User: What are the two sequences?

Reply: The target is a DUF7660 domain-containing protein from Paenibacillus, or possibly one domain of it: MNPNDVSSKDELVAFLHTLRHDLTDNATSWENQTLESFLEAMAAWLNDSDDANSKTPTWSLLATSLLAGKAYE

The starting binder is an antibody Fv with a heavy and a light chain: VH: QVQLQESGPGLVKPSQTLSLTCTVSAYSITNGGGWNWIRQHPGKGLEWIGYISFSGSTNYNPSLKSRVTISRDTSKNQFSLKLSSVTAADTAVYYCARDGKGNRLKSWGQGTTLTVSS VL: DIQMTQSPSSLSASVGDRVTITCRASQNIGSYLAWYQQKPGKVPKPLIYSASTLDSGVPSRFSGSGSGTDFTLTISSLQPEDVATYFCHQAFSYPQTFGAGTKLELK

Computed backbone of the complex, before any changes:
């Protein structure tokens, strides 16, 4: 899963399905296994990231923030 | 808890390329965080070298950028530092570290000493 | 590059003393300031991140304050195991930079 390769809506949809399957198949690798902790981690990562300070969001920024939701602590 | 361990040669001659590897256990390097290299010079304190993110993106200290490559081997759960054209000024303890919230360096390896000597 | 000026460079204090260490950034870093403790021969250990948030397992006698350019690490009642060098660290902008350290000793 490489969020840097996500540059379109269709690629983001595919990325989300990959992330869903990863949660199902590899749940123990997820630091943030509840919806609450996932959303908190996304928000923290976006606040911490230089890309989050950009005025123009990108598909890759969104994909990266989703992956941070999995594991940012 | 995540554990990081540096490995490398200890001694390198001037003009050679330093190559260090950080082995990460109890956590996949693709699962989150930025994977950092830091060095500590005798008497000069700490210097951030750069990182590779869990997605493979890199960022390097501009003072070292022309000589630094940080890469990863996800199958071995390792990330590596190459520093070319070393001089005595590159003598330091080298640490690998994982960042976390607030961009602090949350988890550190034990450090490995590199000496550059003729 | 953001320079981090840490003071004092060293200090001596007695067990039970209130200890204050300061860190000044050359430009506004918001609250992206962390503190680390390094004992001789050991790796740096995170103490505080985001200026004032205590890291897991850090004793409550440690606290951090400040935002913008001026930051303070406080030990409310010094213990013998607090003898170490303390570093501040900004992670607001690249390259990340550190203060030169404050060596804390017992009298």
């Amino acid at each position: 899963m490489n969020p840097n390769d996500v540059s379109s809506k269709d690629e983001l949809v595919a990325f989300l399905h990959t992330l869903r399957h990863d949660l199902t198949d590899n749940a123990t690798s997820w630091e943030n296994q509840t919806l609450e902790s996932f959303l908190e981690a996304m928000a923290a990562w976006l606040n911490d990231s230089d890309d989050a300070n950009s005025k123009t969001p990108t598909w890759s920024l969104l994909a990266t923030s989703l992956l941070a939701g999995k594991a940012y602590e | 808890q995540v554990q990081l361990q540096e490995s490398g040669p200890g001694l390198v001659k001037p003009s050679q390329t330093l190559s260090l590897t950080c082995t990460v256990s109890a956590y996949s390097i693709t699962n989150g965080g930025g994977w950092n290299w830091i060095r500590q010079h005798p008497g000069k304190g700490l210097e951030w070298i750069g990182y590779i993110s869990f997605s493979g993106s890199t960022n390097y200290n501009p003072s070292l950028k022309s000589r630094v490559t940080i890469s990863r081997d996800t199958s071995k759960n390792q990330f590596s530092l190459k520093l070319s054209s070393v001089t005595a000024a590159d003598t330091a303890v080298y640490y690998c570290a994982r960042d976390g919230k607030g961009n602090r360096l949350k988890s550190w390896g034990q450090g490995t000493t590199l000496t550059v000597s003729s | 590059d953001i320079q981090m000026t840490q003071s004092p460079s060293s200090l001596s204090a007695s067990v039970g003393d209130r200890v204050t260490i300061t860190c000044r950034a050359s430009q506004n870093i918001g609250s992206y300031l962390a503190w680390y403790q390094q004992k001789p021969g050991k790796v740096p250990k995170p103490l505080i991140y985001s200026a004032s948030t205590l890291d897991s397992g850090v004793p409550s006698r440690f606290s951090g304050s400040g935002s913008g350019t001026d930051f303070t690490l406080t030990i409310s009642s010094l213990q013998p195991e607090d003898v170490a060098t303390y570093f501040c660290h900004q992670a607001f902008s690249y390259p990340q930079t550190f203060g030169a350290g404050t060596k804390l000793e017992l009298k």

User: Where does the antibody sit?

Reply: It lies across the target's helices and adjoining loops. Numbering runs sequentially along each chain, rather than by an antibody scheme, and binder residues are always marked heavy or light. In CDR-H3, heavy K101 forms a salt bridge with target E40, while its neighbours hydrogen-bond to target D48, A71 and Y72. Heavy F54 rests on target T64, and light Y32 and light Y94 meet the target's N47, D48 and D50.

All structures and changes in binding here are computed, not measured. Each round is compared with the parent sequence, the best design up to that point.

User: Is the heavy T30L variant a weaker or stronger partner for the target?

Reply: Stronger, the prediction says. In CDR-H1, the threonine only grazes target L67, whereas the leucine packs against target N2. Heavy F54 also gains contact with target D51. The longer side chain may help by reaching the target's N-terminus. This variant becomes the parent sequence.

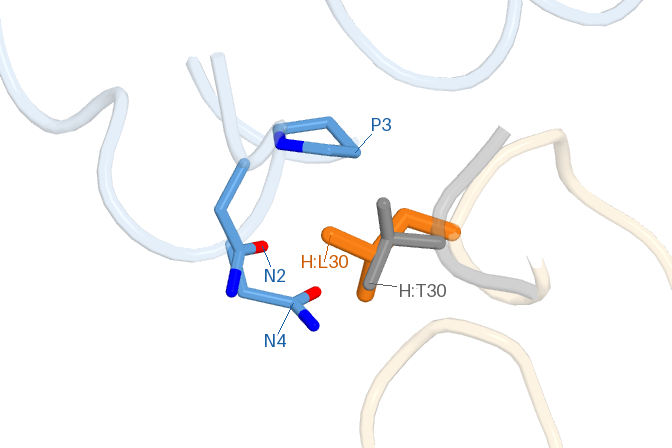
Heavy T30L near target N2, P3 and N4, with the old binder laid onto the new pose, the old side chain gray, the new one orange and target residues blue. Only one of the repeated predictions is pictured each time, with dashes for its possible hydrogen bonds; the text follows the consensus of the predictions, so the two can differ.

User: How would binding shift if the binder took on heavy G32S?

Reply: It would probably not shift. This CDR-H1 glycine brushes target W45 and T64, and serine settles against target A68 instead. A small side chain seems to fit without adding much, so the glycine stays.

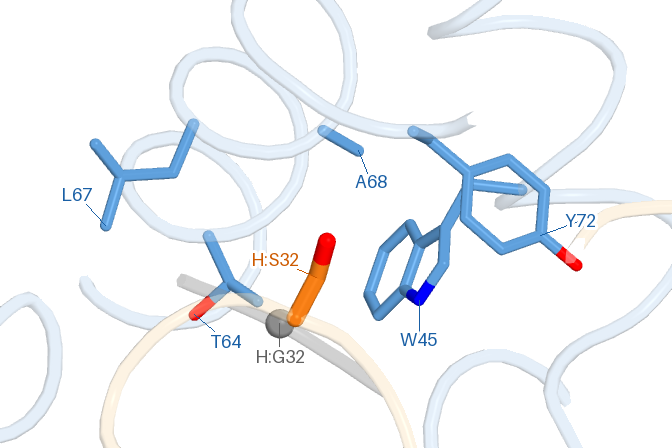
Heavy G32S with target W45, T64, L67, A68 and Y72.

User: Would heavy L30H hurt how this binder sticks?

Reply: No, it is predicted to have no real effect. Histidine keeps the packing on target N2, and its backbone hydrogen-bonds to target N4, but heavy Y27 loses contact with target A71. The gain and loss may cancel, and the position evidently accepts a polar ring. Leucine stays.

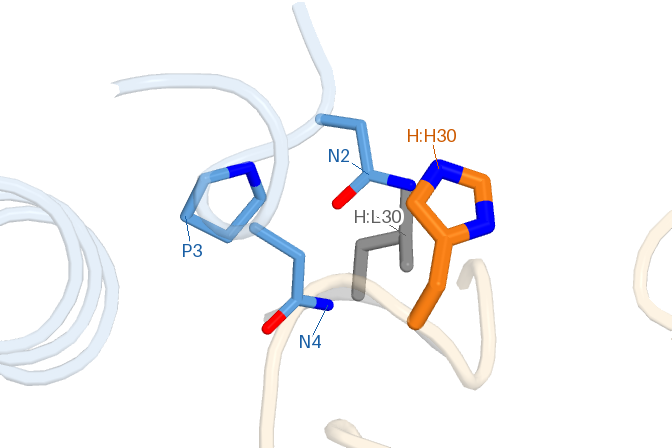
Heavy L30H with target N2, P3 and N4.

User: Suppose someone swapped in heavy L30T and heavy N103R together. Would that be an upgrade?

Reply: No, more of a wash in the prediction. In CDR-H3, arginine keeps the asparagine's hydrogen bond to the backbone of target D48, packs on that residue and forms a salt bridge with target D50. Heavy Y51 also gains a hydrogen bond to that aspartate.

The arginine might be offsetting the loss of leucine, but it is not tested alone. The restored threonine also packs on target N2 this time, so that contact is not unique to larger side chains. Neither mutation is kept.

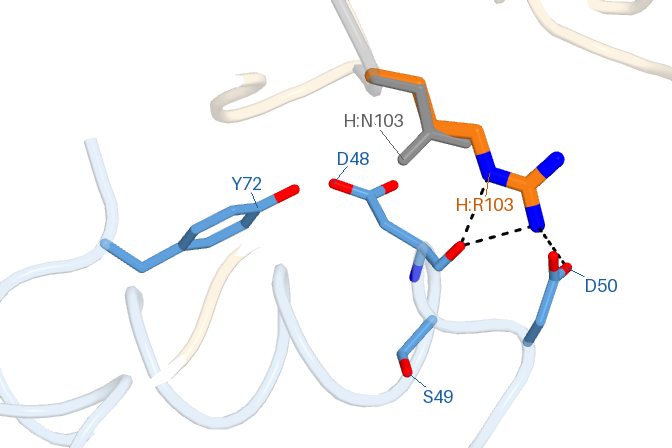
Heavy N103R with target D48, S49, D50 and Y72.

User: Does heavy G100N help or hurt?

Reply: It is predicted to hurt badly. The glycine's backbone hydrogen-bonds to target Y72, and with asparagine there is no reliable bound structure to inspect. Glycine takes up little room and allows bends that other residues resist, either of which could matter in CDR-H3. The parent sequence is unchanged.

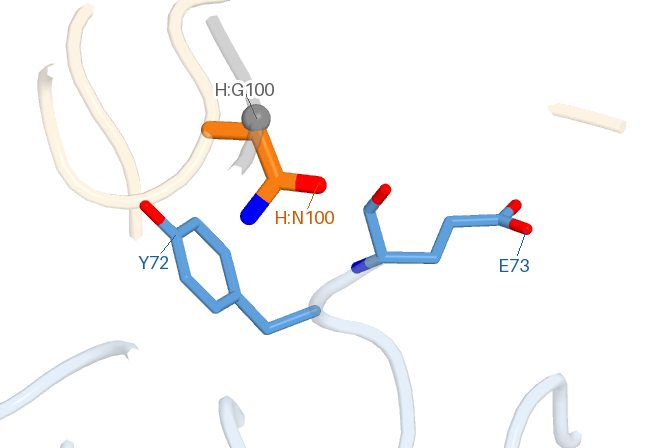
Heavy G100N near target Y72 and E73, with the variant laid onto the parent's pose.

User: Is it true that heavy S55Q plus heavy K101L would leave binding unaffected?

Reply: No, predicted binding drops sharply. The CDR-H2 serine hardly reaches target N4. The lysine, however, pairs with target E40, lies against target A41, A44, Y72 and E73, and hydrogen-bonds through its backbone to that tyrosine. The variant cannot be placed with confidence. Losing the lysine's charge is a plausible cause, though this round cannot separate the mutations. Both are dropped.

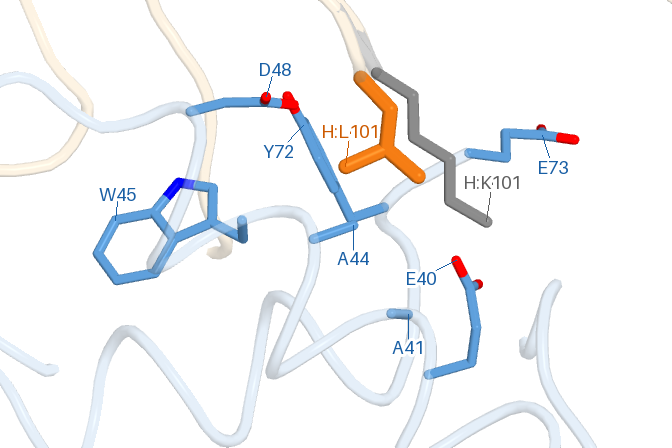
Heavy K101L near target E40, A41, A44, W45, D48, Y72 and E73, with the variant laid onto the parent's pose.

User: Is heavy K101D alone a weaker or stronger partner?

Reply: Weaker, by the prediction, and again its placement is uncertain. Aspartate is too short to copy the lysine's packing and would bring a negative charge toward target E40 and E73. Both replacements fit the idea that this spot needs a long, positive side chain. Lysine stays.

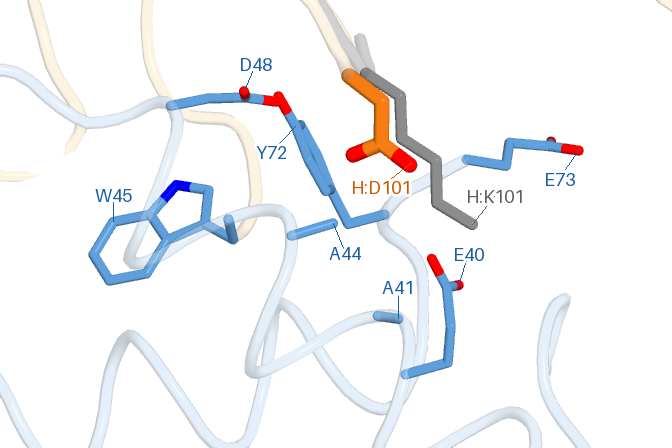
Heavy K101D near target E40, A41, A44, W45, D48, Y72 and E73, with the variant laid onto the parent's pose.

User: How would binding shift with heavy G33P and heavy F54Y?

Reply: It would probably strengthen. In CDR-H1, the glycine only skims target W45, while proline packs against both target W45 and Y72. In CDR-H2, tyrosine keeps the phenylalanine's packing on target W45, D51 and T64, though not its backbone hydrogen bond to target N4.

New hydrogen bonds join the heavy N31 backbone to target W45, heavy S55 to target N53, and heavy S57 to target D51. Light Y32 loses its bond to target D48. Proline suits aromatic neighbours and may stiffen the loop, but this round cannot credit either mutation alone. Both enter the parent sequence.

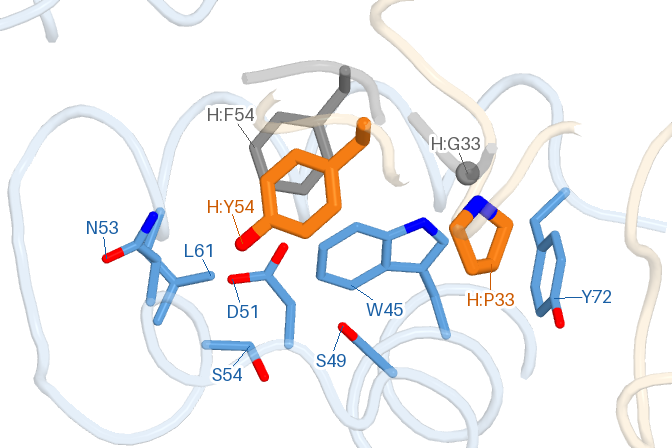
Heavy F54Y and heavy G33P with target W45, S49, D51, N53, S54, L61 and Y72.

User: Would light Y32R hurt how the binder sticks?

Reply: No, it should help, according to the prediction. By now this CDR-L1 tyrosine makes only faint contact with target N47. Arginine hydrogen-bonds to that residue's backbone and forms a salt bridge with target D48. A long, positive side chain suits this acidic patch, which probably outweighs light Y94 losing its hydrogen bond and packing with target D50. The mutation is carried forward.

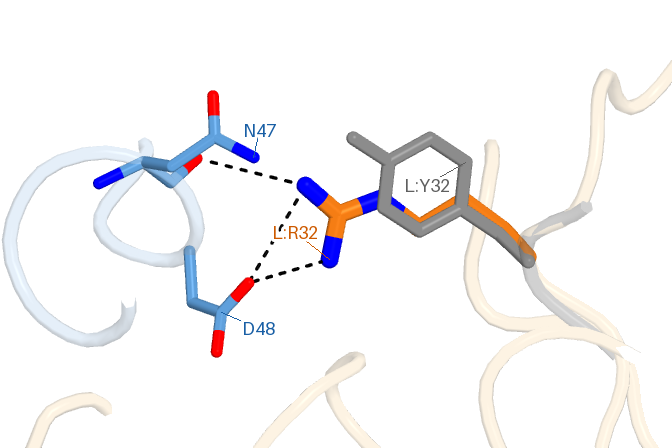
Light Y32R with target N47 and D48.

User: Suppose someone swapped in heavy G100V. Would that be an upgrade?

Reply: No, a predicted downgrade. Valine retains the backbone bond to target Y72 and adds packing on target E73. That glutamate also gains a backbone bond to heavy K101 and trades packing for a salt bridge with heavy K106, while heavy L30 reaches target N4.

On the other side, heavy Y27 leaves target A71, and light R32 loses its bond to target N47. The contacts alone do not settle it, but a side chain here may strain the loop. Glycine stays.

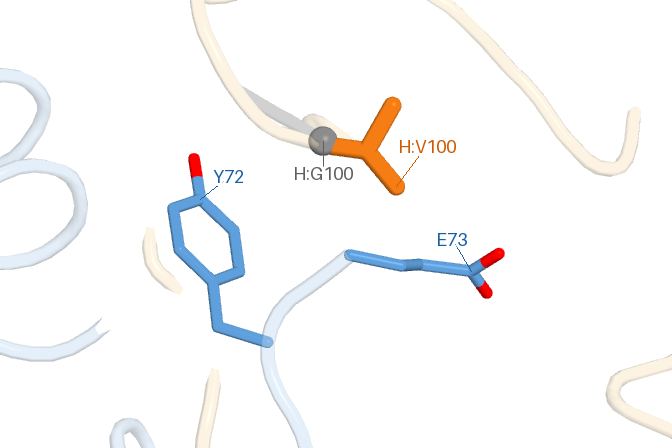
Heavy G100V with target Y72 and E73.

User: Does heavy Y54F help or hurt?

Reply: Neither, in the prediction. Removing the hydroxyl costs a hydrogen bond to the backbone of target S54, but the ring still packs on target W45, D51, S54 and T64, and adds target N53 and L61. The hydroxyl looks dispensable, which suggests that heavy G33P supplies most of the earlier pair's gain. The parent sequence keeps tyrosine.

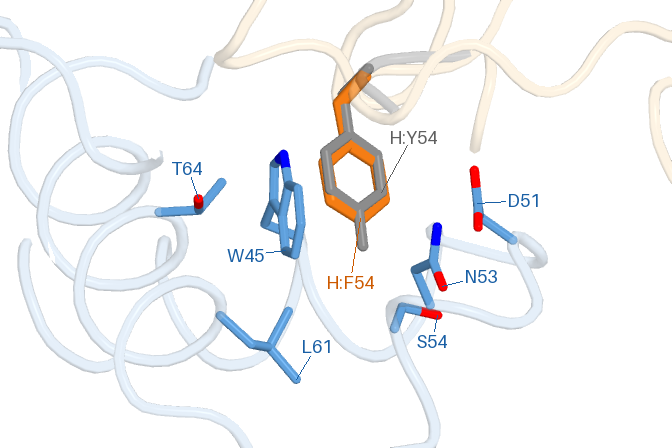
Heavy Y54F with target W45, D51, N53, S54, L61 and T64.

User: Is it true that heavy G100L would leave binding unaffected?

Reply: No, binding is expected to drop. Like valine, leucine keeps the bond to target Y72 and packs on target E73, with the same gains at heavy L30 and heavy K101. Heavy Y27 again leaves target A71, and heavy Y54 loses its hold on target S54. Polar and nonpolar replacements both fall short, pointing to a need for glycine's size or flexibility. The mutation is dropped.

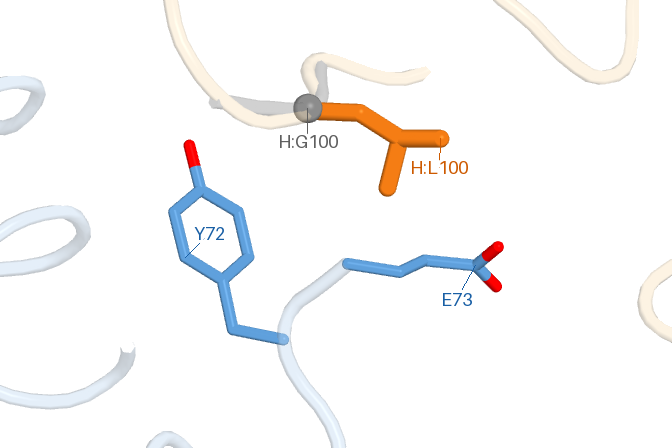
Heavy G100L with target Y72 and E73.

User: Is the heavy P33W variant a weaker or stronger partner?

Reply: Weaker, the modelling suggests. Proline nestles against target W45, S49 and Y72, whereas tryptophan lies on target A71 and Y72. The backbone bond to target W45 moves from heavy N31 to heavy G32. Heavy S53 loses its packing on target D51, and heavy Y54 its bond to target S54.

New bonds from heavy Y51 and light Y94 to target D50 apparently do not compensate. The large ring is probably a poor fit for the space that proline fills, so proline stays.

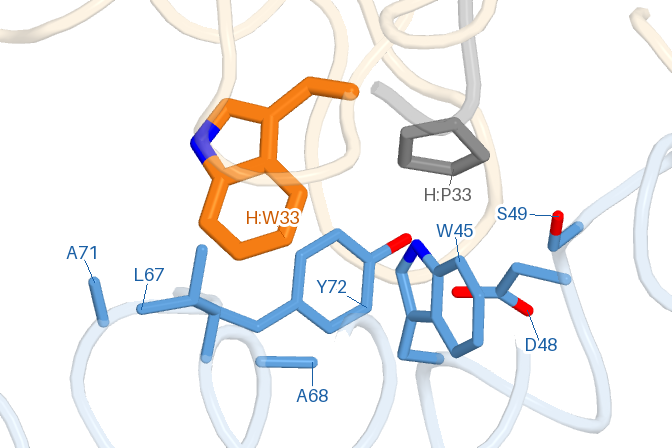
Heavy P33W with target W45, D48, S49, L67, A68, A71 and Y72.

User: How would binding shift with heavy R104Y?

Reply: It would likely weaken. This CDR-H3 arginine hydrogen-bonds to the backbone of target E73, which tyrosine scarcely contacts. Light Y94 regains its packing and hydrogen bond with target D50, but the lost bond and positive charge beside the target's acidic end seem to matter more. Arginine stays.

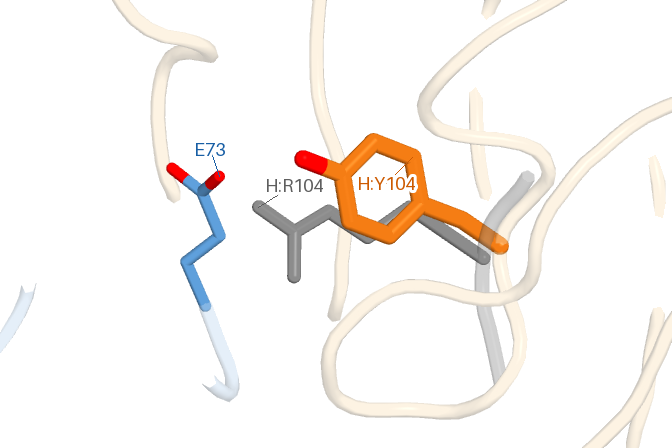
Heavy R104Y with target E73.

User: Would light Y94F hurt how the binder sticks?

Reply: No, likely no real effect. In the parent sequence this CDR-L3 tyrosine only brushes target D50, and phenylalanine does the same. The hydroxyl seems to have little to do here, and the mutation is not kept.

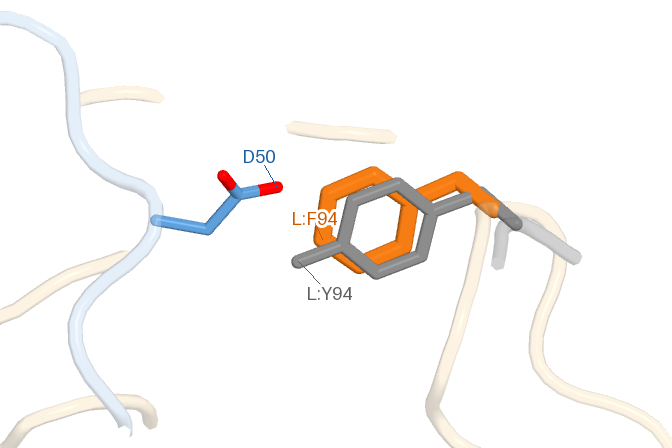
Light Y94F with target D50.

User: Suppose someone swapped in light Y94R. Would that be an upgrade?

Reply: No, the prediction makes it a wash. Arginine turns the glancing contact with target D50 into a salt bridge, yet brings no clear gain. The contacts do not explain why, though charge pairs exposed to water often contribute little. Tyrosine stays.

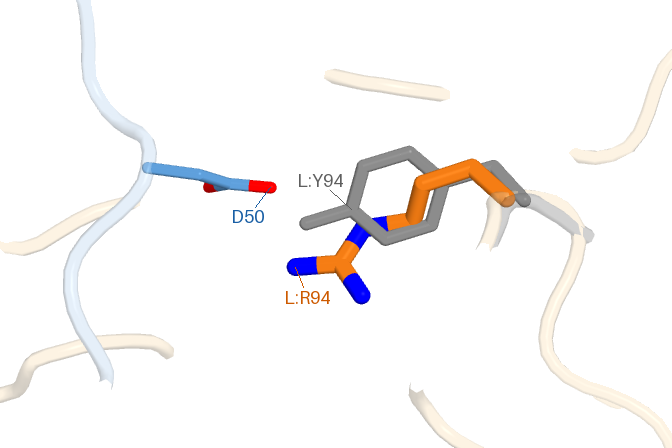
Light Y94R with target D50.

User: Which design comes out best overall?

Reply: The one carrying heavy T30L, heavy G33P, heavy F54Y and light Y32R. It is predicted to bind far better than the starting antibody, with moderate confidence in the modelled interface.

Its sequence is: VH: QVQLQESGPGLVKPSQTLSLTCTVSAYSILNGPGWNWIRQHPGKGLEWIGYISYSGSTNYNPSLKSRVTISRDTSKNQFSLKLSSVTAADTAVYYCARDGKGNRLKSWGQGTTLTVSS VL: DIQMTQSPSSLSASVGDRVTITCRASQNIGSRLAWYQQKPGKVPKPLIYSASTLDSGVPSRFSGSGSGTDFTLTISSLQPEDVATYFCHQAFSYPQTFGAGTKLELK

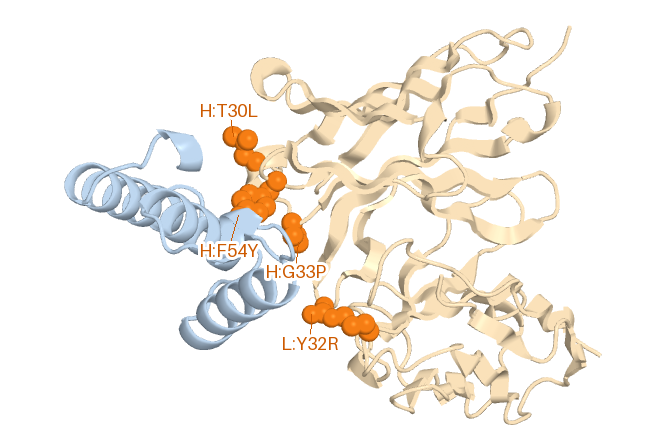
The whole final complex, with the target pale blue, the binder pale orange and the side chains that differ from the start as orange spheres.

User: What does this target want from a binder?

Reply: The predictions favor positive side chains at particular acidic spots: heavy K101 at target E40, heavy R104 by target E73, and light R32 at target D48. They favor glycine at heavy 100, whose backbone meets target Y72.

Around target W45, they favor a compact proline at heavy 33 and an aromatic ring at heavy 54, either tyrosine or phenylalanine. Nearby CDR-H2 serines supply hydrogen bonds to target D51 and N53. Leucine and histidine do about equally well at heavy 30, and heavy 32 and light 94 tolerate the replacements tried.

They argue against adding a side chain at heavy 100, giving up the positive charge at heavy 101 or heavy 104, or placing a bulky ring at heavy 33. Extra contacts alone are a poor guide, since neither variant with a new salt bridge to target D50 improves predicted binding.